# A helical minibinder against a Brachyspira lipocalin-like protein

A loop methionine marked one edge of the binding site on the target, a lipocalin-like domain-containing protein from Brachyspira. Beside it lay glycines and threonine-rich strands, against which a 77-residue minibinder set its first two helices. All structures and binding effects described here came from computation, not measurement.

Target sequence: MKKIITTILALTLLSAFSMSCSKGFNFYDLGGTWVGNGGSFSIDTSAKTINKDNKIYTISGDLPETKAQMLTITFQNVDMGTTLVFTSKTEANGTGDFNGSWTKQ

Starting binder: SPEARERAKTLKNLTVTALLIIEFLENGDLDRAEAIARYLEKFVDEAEAKGGYGGILDLFYDFIREAREIVAEERAQ

Computed backbone of the complex, before any changes:
């Protein structure tokens, strides 16, 4: 299968998502409690940690201060398929230990 | 309708997951790209089982296949 079809799909769907005029966000906008069907977790922006089910997740890599429309978080010392992707100050989707959709309280 | 809103949420999750795979491939993180591709396939299979998406899910299956081919090519170098 040609890469062109996959690229066109991605660009089309990205265009539909990118119609918002929001100013963007960074990691430091996300602190607090997040809830979803899988339970809840909390973000401590000072410690740069996420707490879920009494387990502290240490964030891998740099956390840029530049505002963006999407922020991907990966973690140290857990299954590499565990991720969180924040799509606004109040919405996220996860894989692995954070599987599902999440909303900030 | 509640069913239409649920399908929309599912399509958003599939799209975000596909974009995540692209990000990891661009950064050379082949192991994460492969791990996330497995989650994307699981999510697409679940959506296929529920039905109501017509042919749009085939585009996600095609994407997964292409992503796995890229991982294999990069690992062979």

On binder helix 1, V16, L20 and F24 lay across the target, while K12 formed a salt bridge with target E91 and E23 a hydrogen bond with target T72. Helix 2 ran from target M80 past G81 and T95 to N99.

## The strand face and its surroundings

Step 1 combined N to S at position 13, I to V at position 36 and F to N at position 43. This variant was predicted to bind more tightly than the starting design. Binder S13 hydrogen-bonded to target N93, which the asparagine had only brushed, and binder N43 replaced packing against target T95 and N99 with a hydrogen bond to N99. Binder V36 sat more lightly on target G81 and T95, while binder V16 gained packing against N93. Small polar groups plausibly suited the target's asparagines, but no substitution could be credited alone. All three were carried forward.

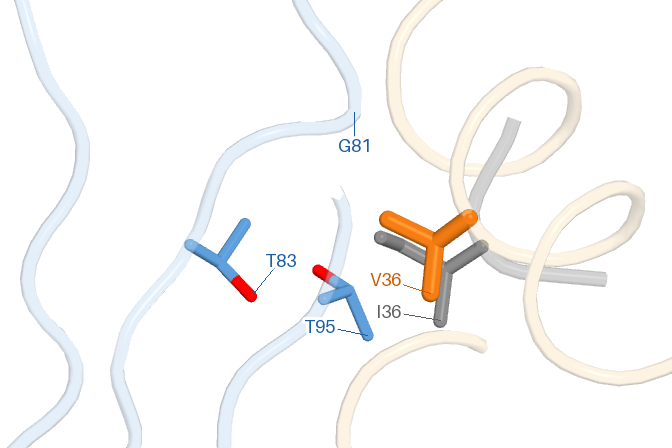
I to V at position 36 with target G81, T83 and T95, showing the old side chain in gray, the new in orange and the target in blue. Dashes in these pictures mark polar contacts in a single prediction; the discussion ignores those that don't recur across predictions.

Step 2 changed V to A at position 16, and predicted affinity moved downward. Valine had rested against target V85, T87 and N93, which alanine scarcely reached, so the lost methyl groups probably supplied useful packing. Valine stayed.

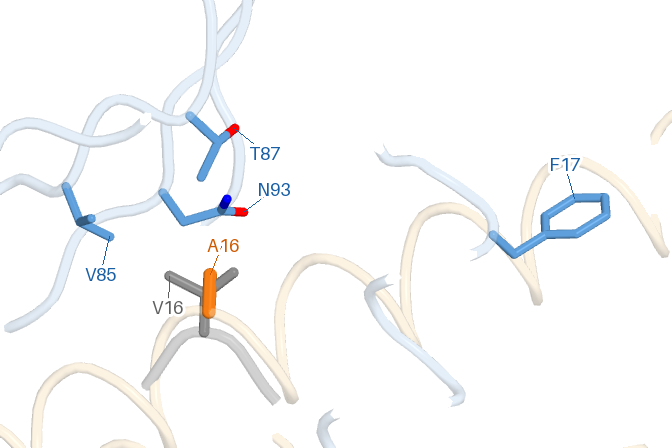
V to A at position 16, with target F17, V85, T87 and N93.

Step 3 changed L to F at position 59, on helix 3. The computed verdict was essentially unchanged binding. Phenylalanine gave up leucine's contact with target L9, which apparently mattered little, and was not adopted.

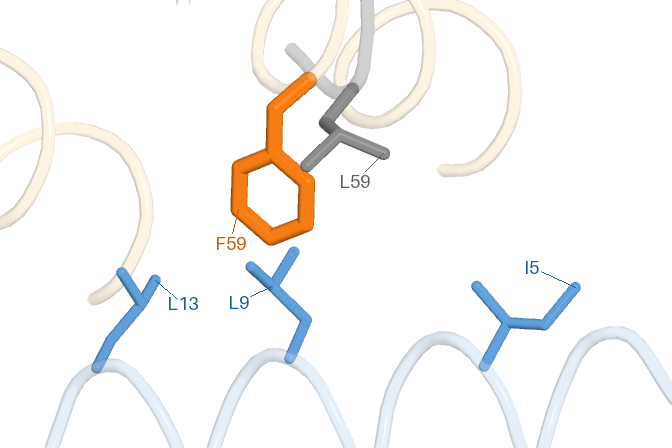
L to F at position 59, with target I5, L9 and L13.

Step 4 changed T to I at position 17, and modelled binding was improved. Threonine had only grazed target T95, whereas isoleucine packed against it. The longer, nonpolar side chain probably made better use of that residue's methyl-bearing surface. This became the best design so far.

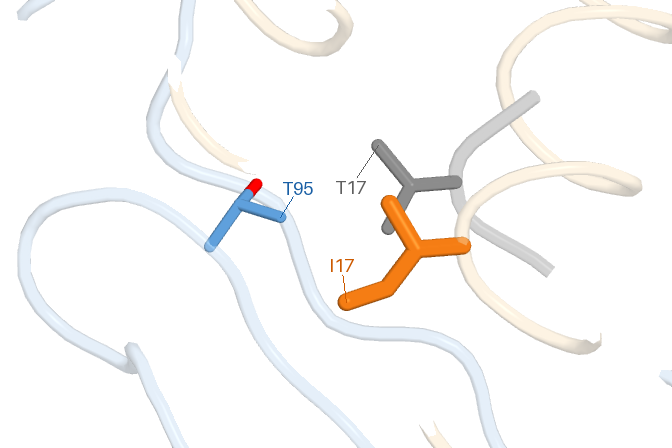
T to I at position 17, with target T95.

Step 5 changed L to Y at position 20, and binding was expected to deteriorate sharply. Leucine had lain against target T72, T83 and V85, but the variant could not be placed reliably on the target. The large aromatic ring may have lacked room over the strands, and it was discarded.

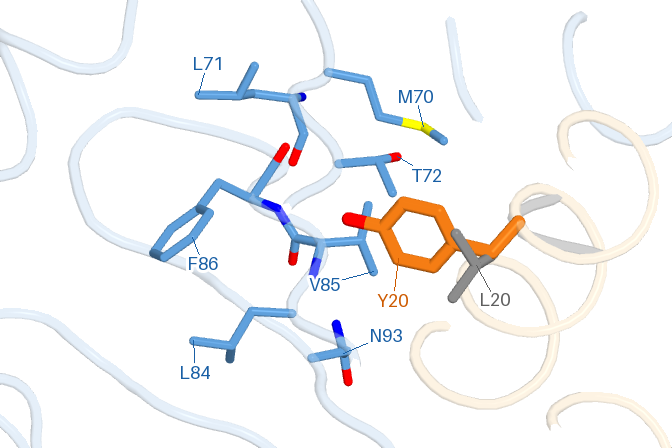
L to Y at position 20, laid onto the earlier design's pose, with target residues including M70, T72 and V85.

Step 6 changed I to V at position 22. Against the best design so far, the variant was predicted to be about as good a binder. Neither residue touched the target consistently, and isoleucine remained.

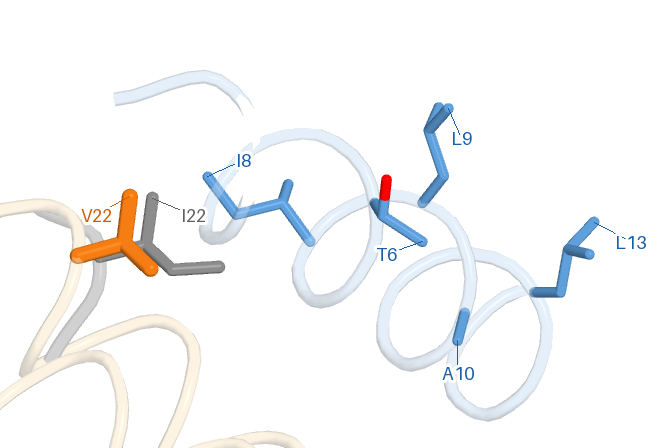
I to V at position 22, with target T6, I8, L9, A10 and L13.

Step 7 changed V to L at position 36. Taken alone, this substitution was predicted to make binding much weaker. Valine had skimmed target G81, T83 and T95; with leucine, no dependable arrangement of the complex emerged. Since the equally large isoleucine had fitted in the starting design, branching may have mattered as well as size. Valine was retained.

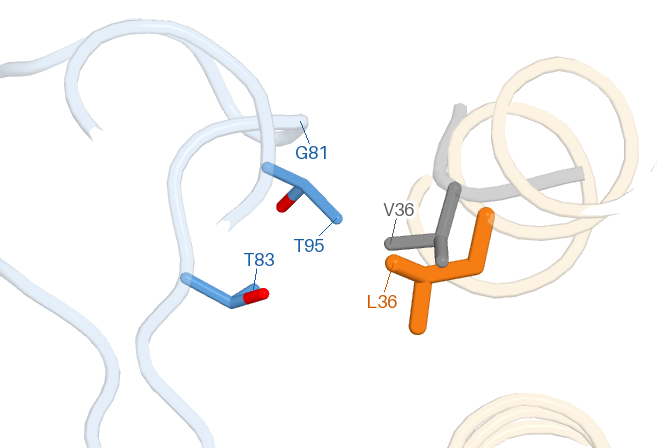
V to L at position 36, with target G81, T83 and T95.

## The rim along helix 1

Step 8 changed L to M at position 19, and computed affinity hardly moved. Methionine reached target M70, where leucine had made no lasting contact, and binder A35 settled against target M80. The added contacts brought no evident benefit, so leucine stayed.

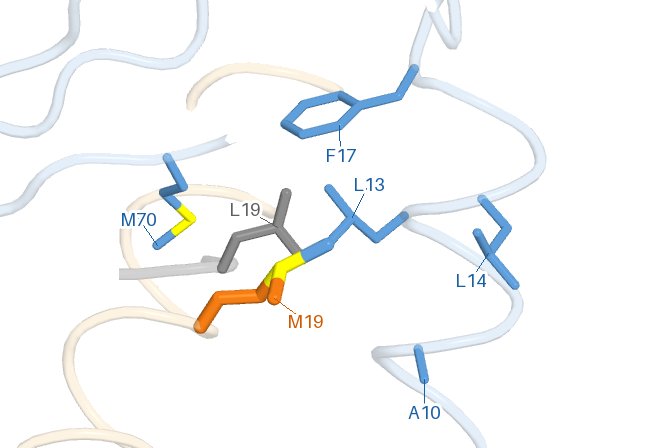
L to M at position 19, with target A10, L13, L14, F17 and M70.

Step 9 changed T to Q at position 15. The predicted verdict was about the same binding. Threonine had no regular partner, while glutamine leaned on target L13, outside the main site. It was not kept.

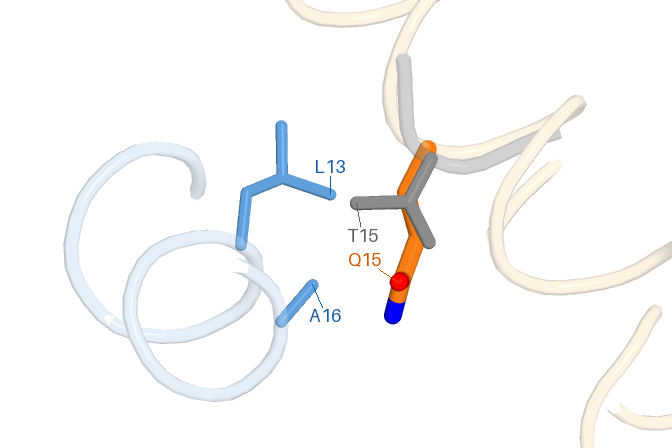
T to Q at position 15, with target L13 and A16.

Step 10 combined K to H at position 12, E to L at position 23 and N to Y at position 43. Modelled binding was effectively unchanged. Histidine traded the salt bridge with target E91 for packing against target F17, leucine traded the hydrogen bond with target T72 for packing against M70, and tyrosine lost a light contact with target N99. Binder L19, A35 and V36 gained packing against target M70, M80 and G81, respectively. Gains may have offset losses, and none of the substitutions was carried forward.

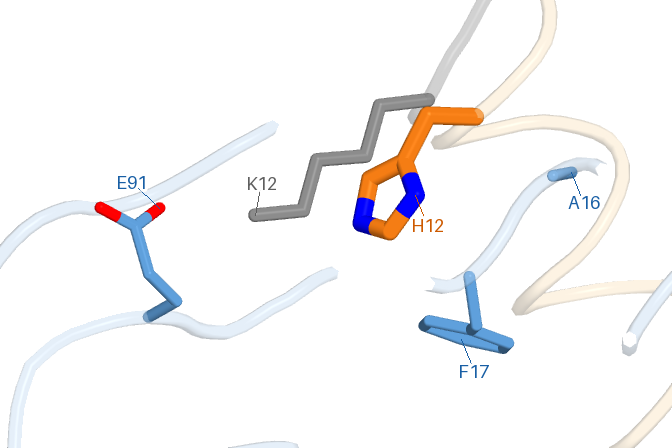
K to H at position 12, with target A16, F17 and E91.

## The methionine loop and the polar contacts

Step 11 changed V to E at position 36, and binding was expected to deteriorate. Glutamate pressed closer to target G81 and T95 and hydrogen-bonded to T83 and T95, while binder F24 lost its packing against T83. The new bonds perhaps failed to repay the cost of removing water from a charged group. Valine remained.

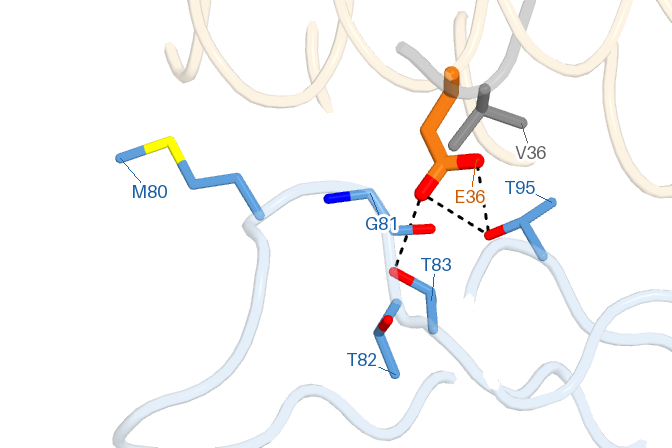
V to E at position 36, with target M80, G81, T82, T83 and T95.

Step 12 combined I to T at position 22, E to N at position 23 and R to E at position 32. Against the best design so far, this was predicted to be a much weaker binder. Binder T22 merely brushed target T7, and binder N23 lost the hydrogen bond to target T72. Binder E32 still lay against target M80 but left T74, and its hydrogen bond went to the backbone of G81 instead of M80. Binder F24 also left T74, binder Y39 exchanged target G81 for N99, and binder A35 gained M80. A loosened hold on target T72 and T74 was a plausible cause, though no single substitution could be blamed. All were dropped.

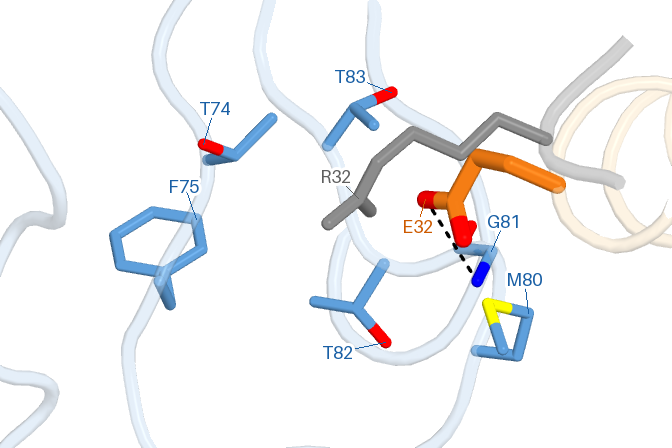
R to E at position 32, with target residues including T74, M80 and G81.

Step 13 changed N to E at position 43. On its own, this was predicted to weaken binding greatly. Glutamate hydrogen-bonded to target N99, which asparagine touched only lightly in the model of the best design so far. The contacts did not explain the loss, and asparagine stayed.

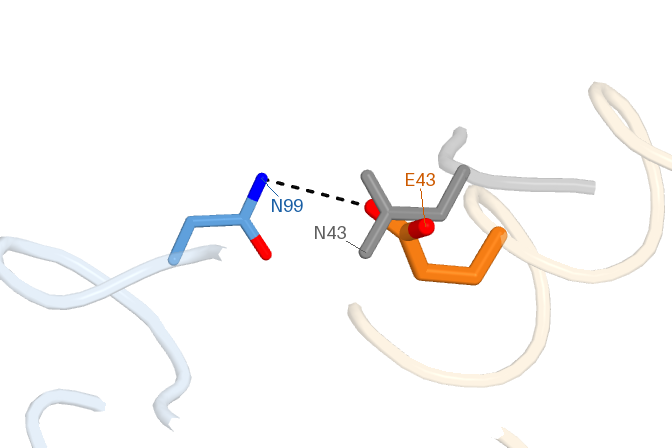
N to E at position 43, with target N99.

Step 14 combined K to L at position 12, L to V at position 25 and E to Q at position 73. Computed affinity moved downward. Binder L12 grazed target S15 in place of the salt bridge to E91, position 25 stayed clear of the target, and binder Q73 lost a faint contact with target K2. The missing salt bridge was the likeliest cause, although it was not isolated here. The set was rejected.

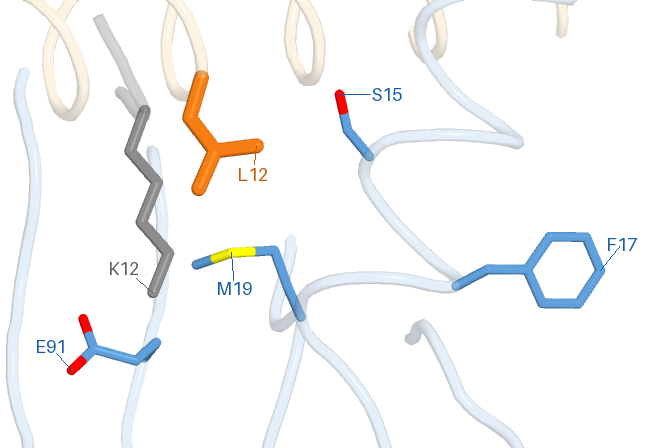
K to L at position 12, with target S15, F17, M19 and E91.

Step 15 changed K to I at position 12. The computed verdict was greatly reduced binding. Isoleucine lost the salt bridge to target E91 and found no other stable partner. This suggested that the charge pair mattered, and that other contacts had compensated for it in step 10. Lysine was retained.

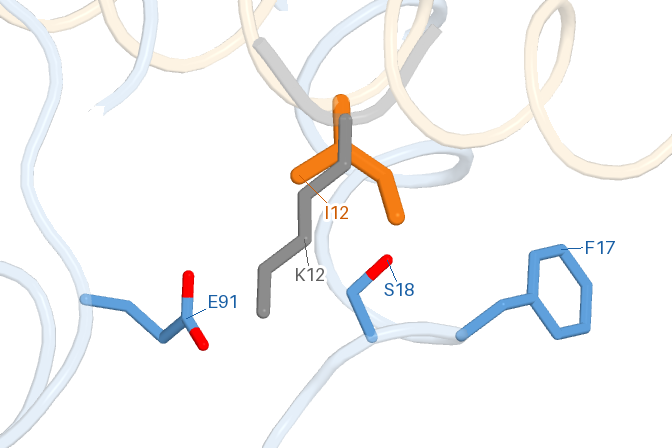
K to I at position 12, with target F17, S18 and E91.

## The centre of the interface and its margins

Step 16 changed L to A at position 20, and modelled binding was greatly improved. Leucine had packed against target T72, T83 and V85, whereas alanine only skimmed M70, T72 and V85. Around it, however, binder L19 gained packing against target M70, binder A35 against M80 and binder V36 against G81. A small residue probably let both helices seat more closely, a reading consistent with the tyrosine result. This became the best design so far.

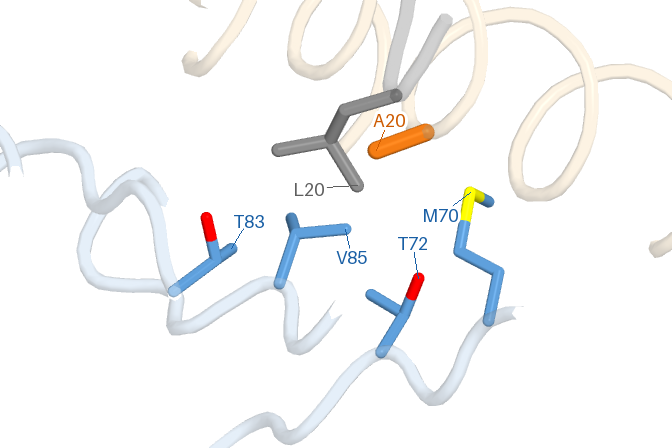
L to A at position 20, with target M70, T72, T83 and V85.

Step 17 repeated I to V at position 22 in the new background, and binding was expected to persist about unchanged. The binder shifted on the target, but neither side chain held a contact. Isoleucine stayed.

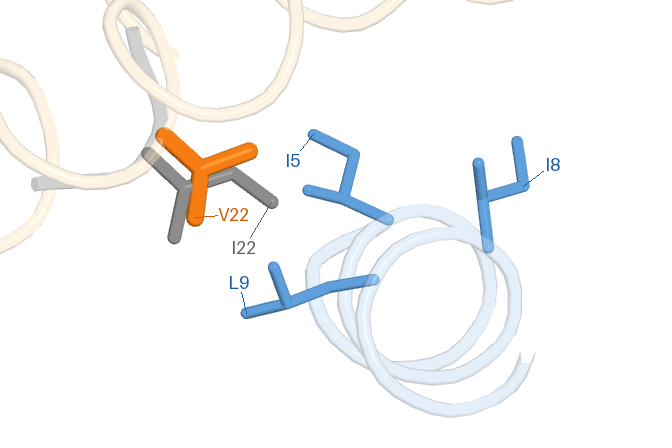
I to V at position 22, with target I5, I8 and L9.

Step 18 combined S to L at position 13, V to D at position 36 and N to T at position 43. Against the best design so far, this was predicted to be by far the weaker binder. The replaced residues had hydrogen-bonded to target N93 and N99 and packed against G81. The variant's placement was too uncertain to describe new contacts or apportion blame, though a costly charge at position 36 would agree with step 11. It was discarded.

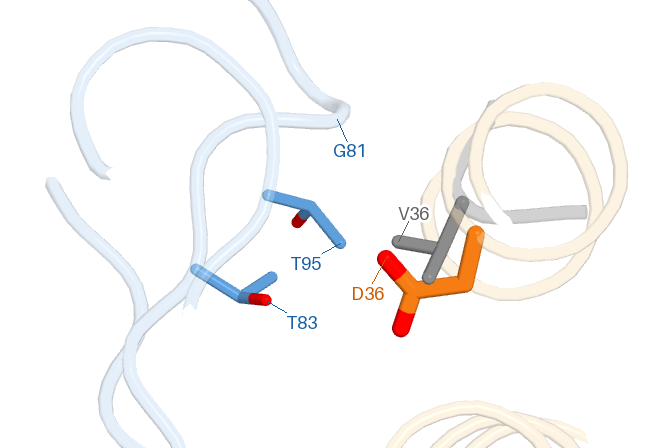
V to D at position 36, laid onto the earlier design's pose, with target G81, T83 and T95.

Step 19 changed D to M at position 29, in a binder loop. The variant was predicted to bind about as tightly as the best design so far. Neither residue engaged the target steadily, and aspartate remained.

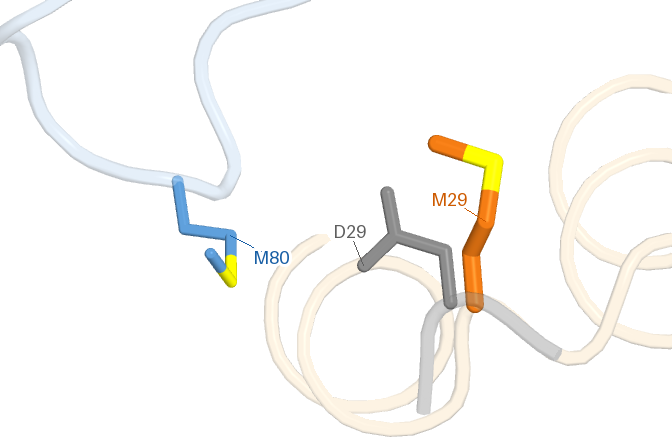
D to M at position 29, with target M80.

## The interface as a whole

The best design overall came from step 16 and was predicted to bind far better than the start. It carried the new residues S13, I17, A20, V36 and N43.

Final binder: SPEARERAKTLKSLTVIALAIIEFLENGDLDRAEAVARYLEKNVDEAEAKGGYGGILDLFYDFIREAREIVAEERAQ

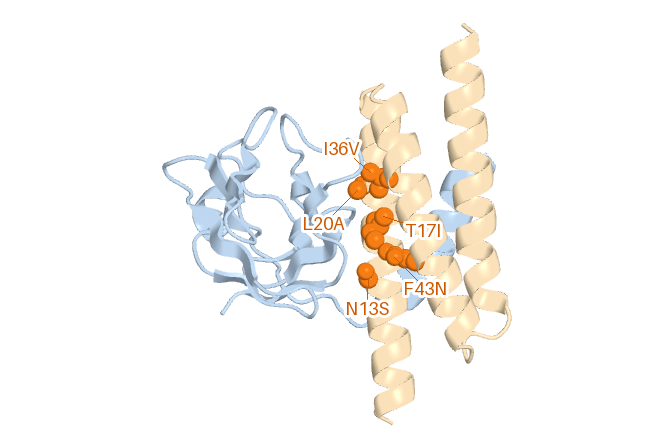
The final complex, with the target in pale blue, the binder in pale orange and the side chains that differ from the start as orange spheres.

The predictions favored carefully sized nonpolar residues over the target's strands: valine at binder position 16 against V85 and T87, isoleucine at 17 against T95, and a small alanine at 20. At position 36, beside target G81, they preferred valine to leucine or glutamate. Binder F24 and Y39 supplied aromatic packing, although neither was varied, and binder D31, R32 and A35 surrounded target M80.

Around this centre, the favored design paired binder K12 with target E91, and binder S13, E23 and N43 with target N93, T72 and N99, respectively. Of these binder positions, only 12 and 43 were tested singly. Substitutions at 15, 19, 22, 29 and 59 made little difference. The predictions argued against a bulky ring at 20, trimming 16 to alanine, leucine at 36, acidic residues at 36 or 43, and removing the positive charge at 12 without compensation. Added contacts alone were a poor guide to predicted binding, which appeared to depend more on how well the two helices fitted the surface together.